# Side-chain swaps in a minibinder for a bacterial sigma subunit

The starting design is a 94-residue helical minibinder that lays its fourth helix across the target, an RNA polymerase sigma subunit from Bacillota. Every structure and binding effect described here is computed, not measured.

Target: MDEIYQKYARFVYRYLLSLGACEDVAEEVMQETFYQAVHSLHTYKGESKLSTWLCAIARNQYAKYRRKNPEHVPFDESFMAGSISDPNSRVDLLRKMQILSSVSREIMYLRVYGNLSFRQIGEVLGISENTARVTYYRAREKLRKEMEENGRE

Starting design: ERRETMRALRRLYRIYRNIKDNFGLTSDELARRMVAFLGDPREKRLAVEAVAILERYERGEVTEEDLERVRRHAEEYFLVLELYQLYLHIYYEQ

Here is the predicted structure of the unmutated complex.
Amino acid sequence: MDEIYQKYARFVYRYLLSLGACEDVAEEVMQETFYQAVHSLHTYKGESKLSTWLCAIARNQYAKYRRKNPEHVPFDESFMAGSISDPNSRVDLLRKMQILSSVSREIMYLRVYGNLSFRQIGEVLGISENTARVTYYRAREKLRKEMEENGRE
Amino acid sequence: ERRETMRALRRLYRIYRNIKDNFGLTSDELARRMVAFLGDPREKRLAVEAVAILERYERGEVTEEDLERVRRHAEEYFLVLELYQLYLHIYYEQ
């Protein structure tokens, strides 16, 4: 697990930011994700990429965190302190991924960071190549519009 | 530990090459664009360091100092490169 943590911690952390976690929460939930991954390793069958499996655990851990913390750490206060200075900042862009559906975010991550073709994305997610492609470009356009609107503000 | 550092360096290089090849950038162009994109001075310095190390790696000229920086800062180098990679895909992928 230590080798898996070193390899995937950054990927999971950024996924949690894309789900709306602030940096402190994203780090805490990321640690919990790998702790749970150790305890769930026997259920991993290799049917999907390890990164996708870890993201599924992370999503569940963040949902659990939110249920236990119904007054969520103010997402806007943390990012507003940093976000008004630069619409292209690391935190702003990852947070804006949140406007996308979960599947759209996964496709974005697989395309951009996995460098997969749309055919390969389709194979990983069980969707058609065309569905992966259309979903990706639609997601990209949503993000581009969101970044432009915030940049004007 | 050195093996892990070399693995991180090779992965960073793959990202660096993917960006340069997909978007037709020289190392100088990549570094300048990343600096303009990144708002935080620390991130700007990390971007310049990462591109310089990867350029030396490409020429077979990576130093022991470079390897020590990768050992300490690999995750930060990943973050700045991957964030800029996402930005490029959003705005410039054809």
């Amino acid at each position: 697990m230590d080798e898996i943590y070193q390899k995937y911690a950054r990927f999971v952390y950024r996924y949690l930011l894309s789900l709306g976690a602030c940096e402190d929460v994203a780090e805490e939930v990321m640690q919990e994700t790998f702790y749970q991954a150790v305890h769930s390793l026997h259920t991993y069958k290799g049917e999907s990429k390890l990164s996708t499996w870890l993201c599924a655990i992370a999503r569940n851990q963040y949902a659990k965190y939110r249920r236990k913390n119904p007054e969520h750490v103010p997402f806007d206060e943390s990012f507003m302190a940093g976000s008004i200075s630069d619409p292209n900042s690391r935190v702003d862009l990852l947070r804006k991924m949140q406007i996308l559906s979960s599947v759209s975010r996964e496709i974005m991550y697989l395309r951009v960071y996995g460098n997969l073709s749309f055919r390969q994305i389709g194979e990983v997610l069980g969707i058609s190549e065309n569905t992966a492609r259309v979903t990706y470009y639609r997601a990209r356009e949503k993000l581009r519009k969101e970044m432009e609107e915030n940049g004007r503000e | 530990e050195r093996r892990e550092t070399m693995r991180a360096l090779r992965r960073l290089y793959r990202i660096y090459r993917n960006i340069k090849d997909n978007f037709g950038l020289t190392s100088d162009e990549l570094a300048r664009r990343m600096v303009a994109f990144l708002g935080d001075p620390r991130e700007k310095r990390l971007a310049v360091e990462a591109v310089a190390i990867l350029e030396r790696y490409e020429r077979g000229e990576v130093t022991e100092e470079d390897l020590e920086r990768v050992r300490r800062h690999a995750e930060e180098y990943f973050l700045v490169l991957e964030l800029y990679q996402l930005y490029l895909h959003i705005y410039y992928e054809q």

Along helix 4, binder L86 and I90 rest against a largely nonpolar surface that includes target L93, M97, V112, L143 and M147. Target arginines flank this patch and form salt bridges with binder E43, E75, E82 and E93. From helix 1, binder R11 touches target K7.

Each mutant is built from the incumbent, the best design so far, and compared with it.

## 1. L83H

L83H, in helix 4, comes out ahead in the prediction and becomes the incumbent. The leucine lies against target R90 and L93. Histidine keeps only the L93 contact, and binder E43 loses its salt bridge to target R90. These losses do not explain the gain.

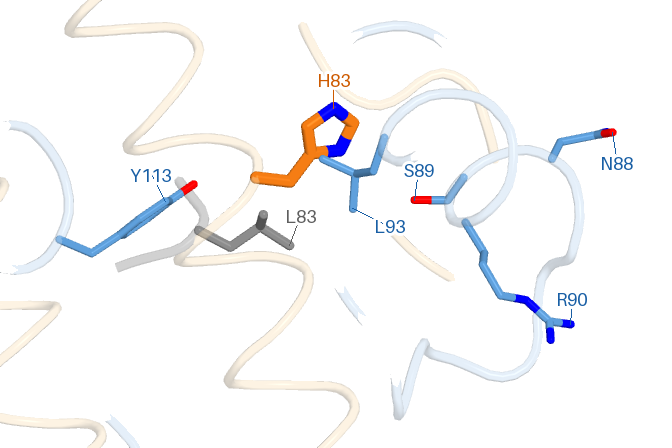
L83H near target R90 and L93, with the old side chain in gray, the new one in orange and target residues in blue. The close-ups each come from a single predicted structure, whose polar contacts are dashed; the text follows the consensus of the predictions, so the two can differ.

## 2. E82K and E93D

With E82K and E93D together, predicted affinity is lower, and neither is kept. In the incumbent, E82 on helix 4 pairs with target R10 and R14, while E93, just past the helix, pairs with target R111 and hydrogen-bonds to Y136. The mutant cannot be placed reliably. Lysine may repel the arginines and the shorter aspartate may miss its partners, but their effects cannot be separated.

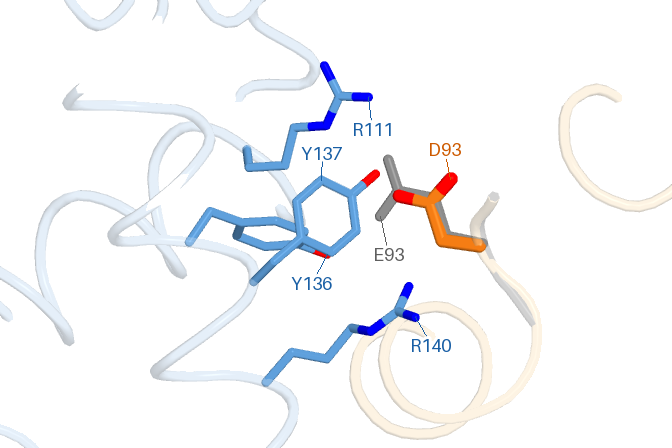
E93D near target R111, Y136 and R140, with the mutant overlaid on the earlier design's pose.

## 3. R11Q

The helix 1 swap R11Q is predicted to bind much more tightly and is carried forward. In the incumbent, the arginine touches and hydrogen-bonds to target Q6. Glutamine nestles against target Q6, K7 and R10 and bonds to the R10 backbone, while binder R7 picks up target Y5. A neutral amide plausibly suits this basic stretch, offering hydrogen bonds without adding positive charge.

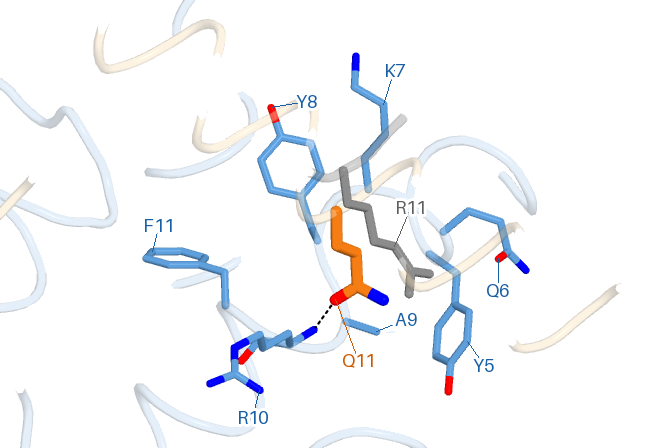
R11Q beside target Q6, K7 and R10.

## 4. V80D and E82L

Combining V80D and E82L in helix 4 puts the mutant far behind in the prediction, so the incumbent stays. Leucine still reaches target Y113 but cannot form the salt bridge to R10. Aspartate gives up valine's contact with target V91 and only grazes R90. The pose shifts, bringing binder R42 near the like-charged target R90 and breaking binder Q11's backbone bond. Either swap could contribute.

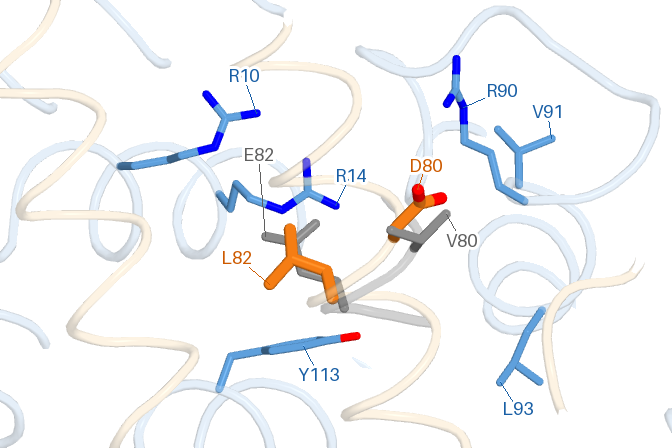
V80D and E82L among target R10, R14, R90, V91 and Y113.

## 5. L79S

L79S leaves predicted affinity about the same and is not adopted. This helix 4 position trades a nonpolar contact with target V91 for a hydrogen bond to R90, and binder E43 regains its salt bridge to that arginine. The new polar contacts may roughly offset the lost packing.

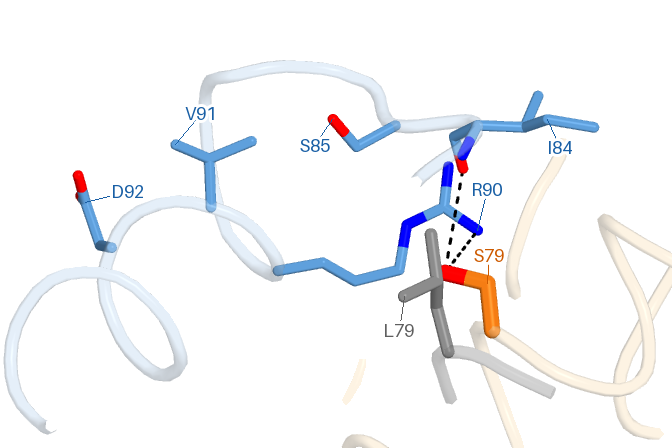
L79S next to target R90 and V91.

## 6. Q11H

By the model, Q11H is less likely to bind, and glutamine stays. Histidine still touches target R10, but its hydrogen bond moves to the K7 backbone and it no longer rests on Q6. Binder R14 also leaves target Y8. The rigid ring probably follows this surface less well than a flexible amide.

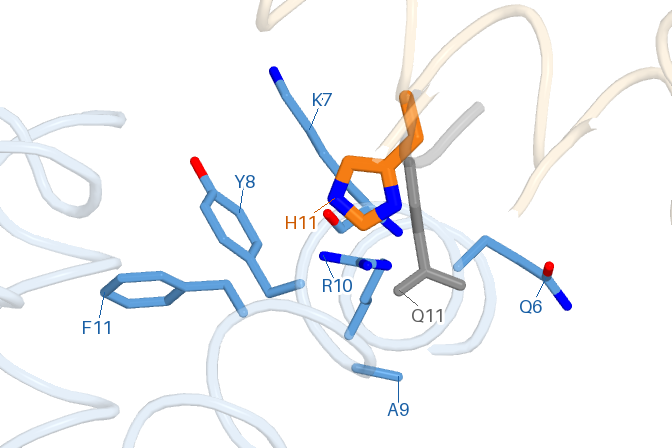
Q11H alongside target Q6, K7 and R10.

## 7. I90D

Predicted affinity is far lower with I90D, which is dropped. Near the end of helix 4, the isoleucine sits among target L143, M147, R140 and R144. The mutant has no dependable pose to inspect. A likely reading is that this site needs nonpolar packing, and that nearby arginines cannot repay the cost of burying a charge.

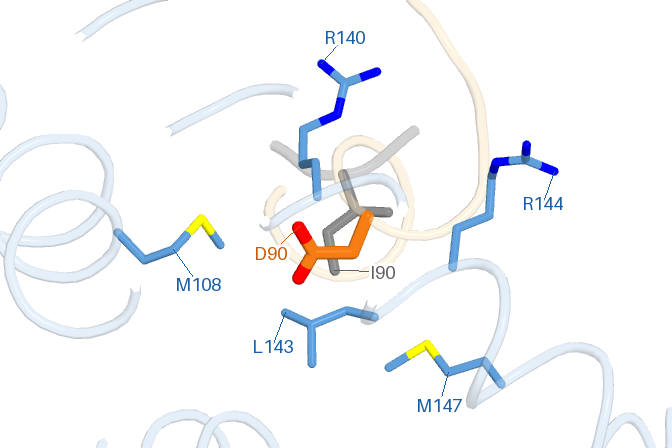
I90D with target R140, L143, R144 and M147.

## 8. L86I

The L86I mutant is predicted to bind more weakly, leaving the incumbent in place. From helix 4, leucine reaches target L93, M97, M108, V112 and L143, whereas isoleucine meets only L93 and Y113. Both side chains are nonpolar and equal in size, so shape is the probable cause: isoleucine branches closer to the backbone and seems to fill the pocket less fully.

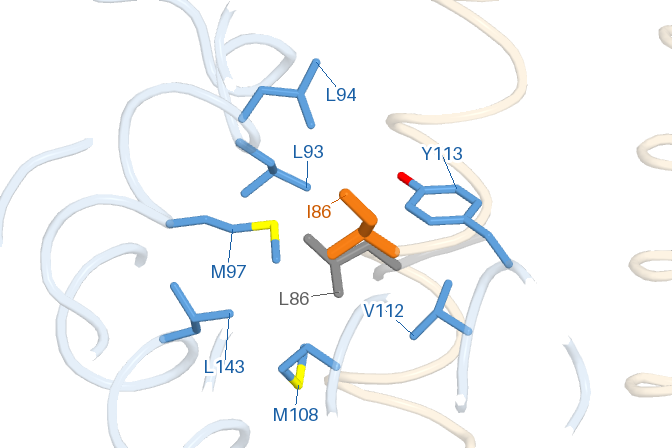
L86I amid target L93, M97, M108, V112, Y113 and L143.

## 9. E82A

E82A comes out behind in the prediction and is set aside. Alanine preserves the packing and backbone hydrogen bond with target Y113 but loses the salt bridge to R10. Binder Q11's bond to the target R10 backbone goes too. With no second swap involved, this suggests that the acidic group itself matters.

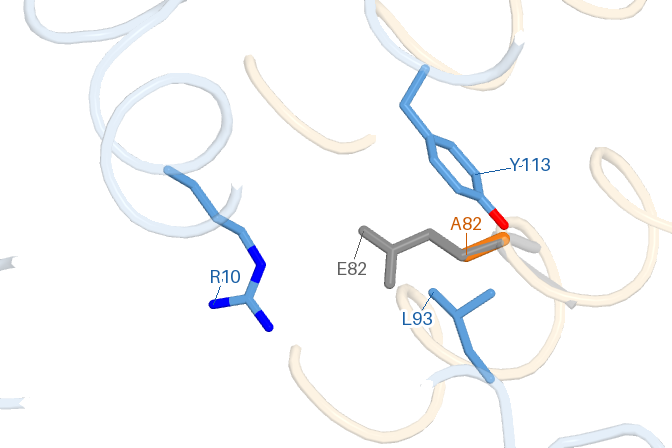
E82A near target R10 and Y113.

## 10. Q11T

With Q11T, predicted affinity is lower, so the swap is not kept. Threonine touches only target R10 and makes no hydrogen bond to it. Binder R7 and R14 also come away from target Y5 and Y8, though contacts form elsewhere. Threonine is neutral and polar like glutamine, but apparently too short to span the same surface.

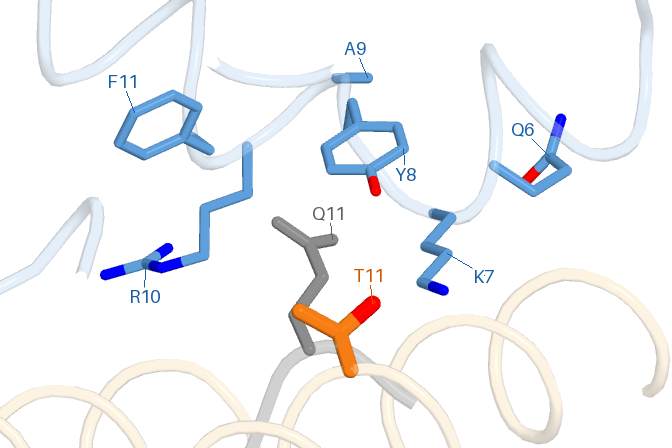
Q11T beside target Q6, K7 and R10.

## 11. Q11H and R14D

The helix 1 pair Q11H and R14D is less likely to bind, by the model, and is discarded. Histidine touches target K7 and R10 without glutamine's backbone bond. Binder R14 lies against target Y8 and bonds to the Y113 backbone, while its aspartate replacement merely brushes K7. Since Q11H also falls behind alone, the effect of R14D is uncertain.

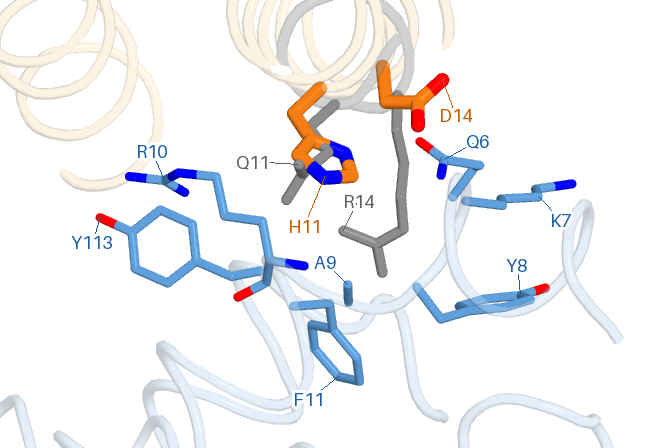
Q11H and R14D with target K7, Y8, R10 and Y113.

## 12. Q85V

Q85V, in helix 4, comes out about level in the prediction, and the incumbent holds. Valine loses glutamine's hydrogen bond to the target V112 backbone but still sits against V112 and Y113. Binder N18 now bonds to that backbone, which may compensate.

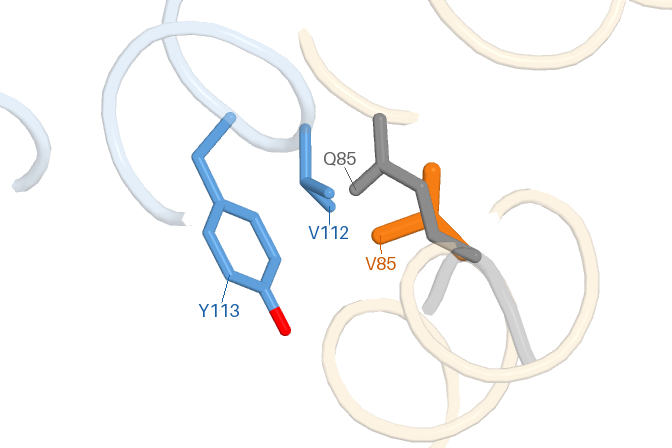
Q85V next to target V112 and Y113.

## 13. E82D

E82D is predicted to bind about as tightly as the incumbent and does not replace it. Aspartate retains both the salt bridge to target R10 and the Y113 contacts, although binder E75 loses its own bridge to that arginine. Read alongside E82A, this implies that charge matters more than length here.

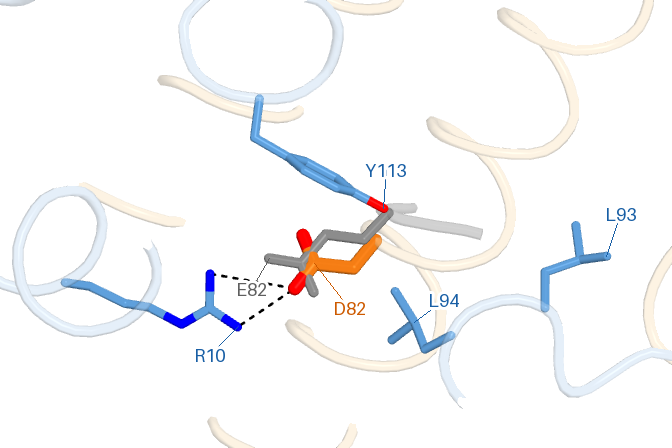
E82D near target R10 and Y113.

## 14. E1S and H83A

Predicted affinity is higher with E1S and H83A, and both enter the incumbent. Binder position 1 makes no lasting target contact before or after. At position 83, histidine touches target V91, L93 and K96, while alanine touches V91 and L94. Binder E82 gains target L94, and binder I90 gains target L93. The small side chain may let helix 4 settle closer, though a contribution from E1S cannot be excluded.

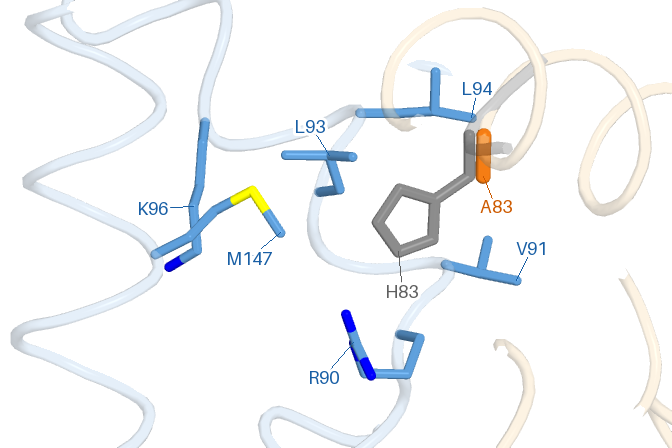
H83A among target V91, L93, L94 and K96.

## 15. Q11L and V80I

Together, Q11L and V80I come out behind in the prediction, and neither is retained. Leucine touches only target K7, losing the hydrogen bonds that glutamine now makes to the Q6 and R10 backbones. Binder R3 also loses its salt bridge to target D2. Either residue at position 80 only skims target V91, so Q11L is the likelier cause, though it is not tested alone.

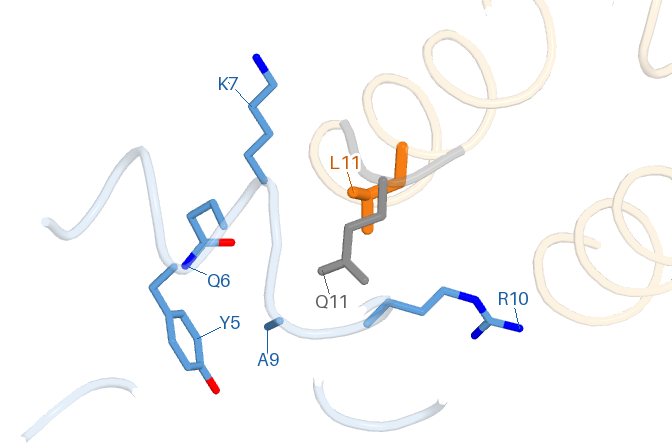
Q11L alongside target Q6, K7 and R10.

## What the target wants

The best design overall carries E1S, R11Q and L83A, the last by way of histidine, and is predicted to bind much more tightly than the start.

Final design: SRRETMRALRQLYRIYRNIKDNFGLTSDELARRMVAFLGDPREKRLAVEAVAILERYERGEVTEEDLERVRRHAEEYFLVLEAYQLYLHIYYEQ

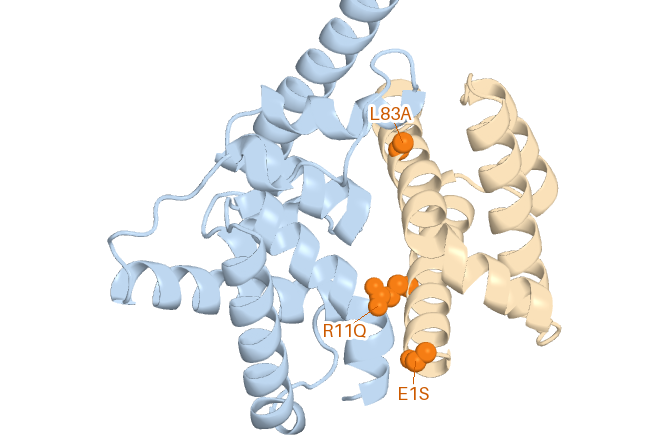
The final complex, with the target in pale blue, the binder in pale orange and side chains that differ from the start as orange spheres.

The predictions favor a nonpolar core on binder helix 4, with leucine at 86 facing target M97, M108 and V112, and isoleucine at 90 facing target L143. Alanine at 83 belongs to the best combination, while positions 79 and 85 tolerate the swaps tried.

Around that core, they favor an acid of either length at binder position 82 to meet target R10. Binder E75 and E93 also pair with target arginines, though neither is tested alone. On helix 1, glutamine is the preferred residue at 11, probably because it is uncharged, flexible and long enough to hydrogen-bond to the target backbone.

The changes to avoid in the binder, by the model, are putting an acid at 90, moving the branch point at 86, removing the acid at 82, and placing arginine at 11, beside target K7 and R10.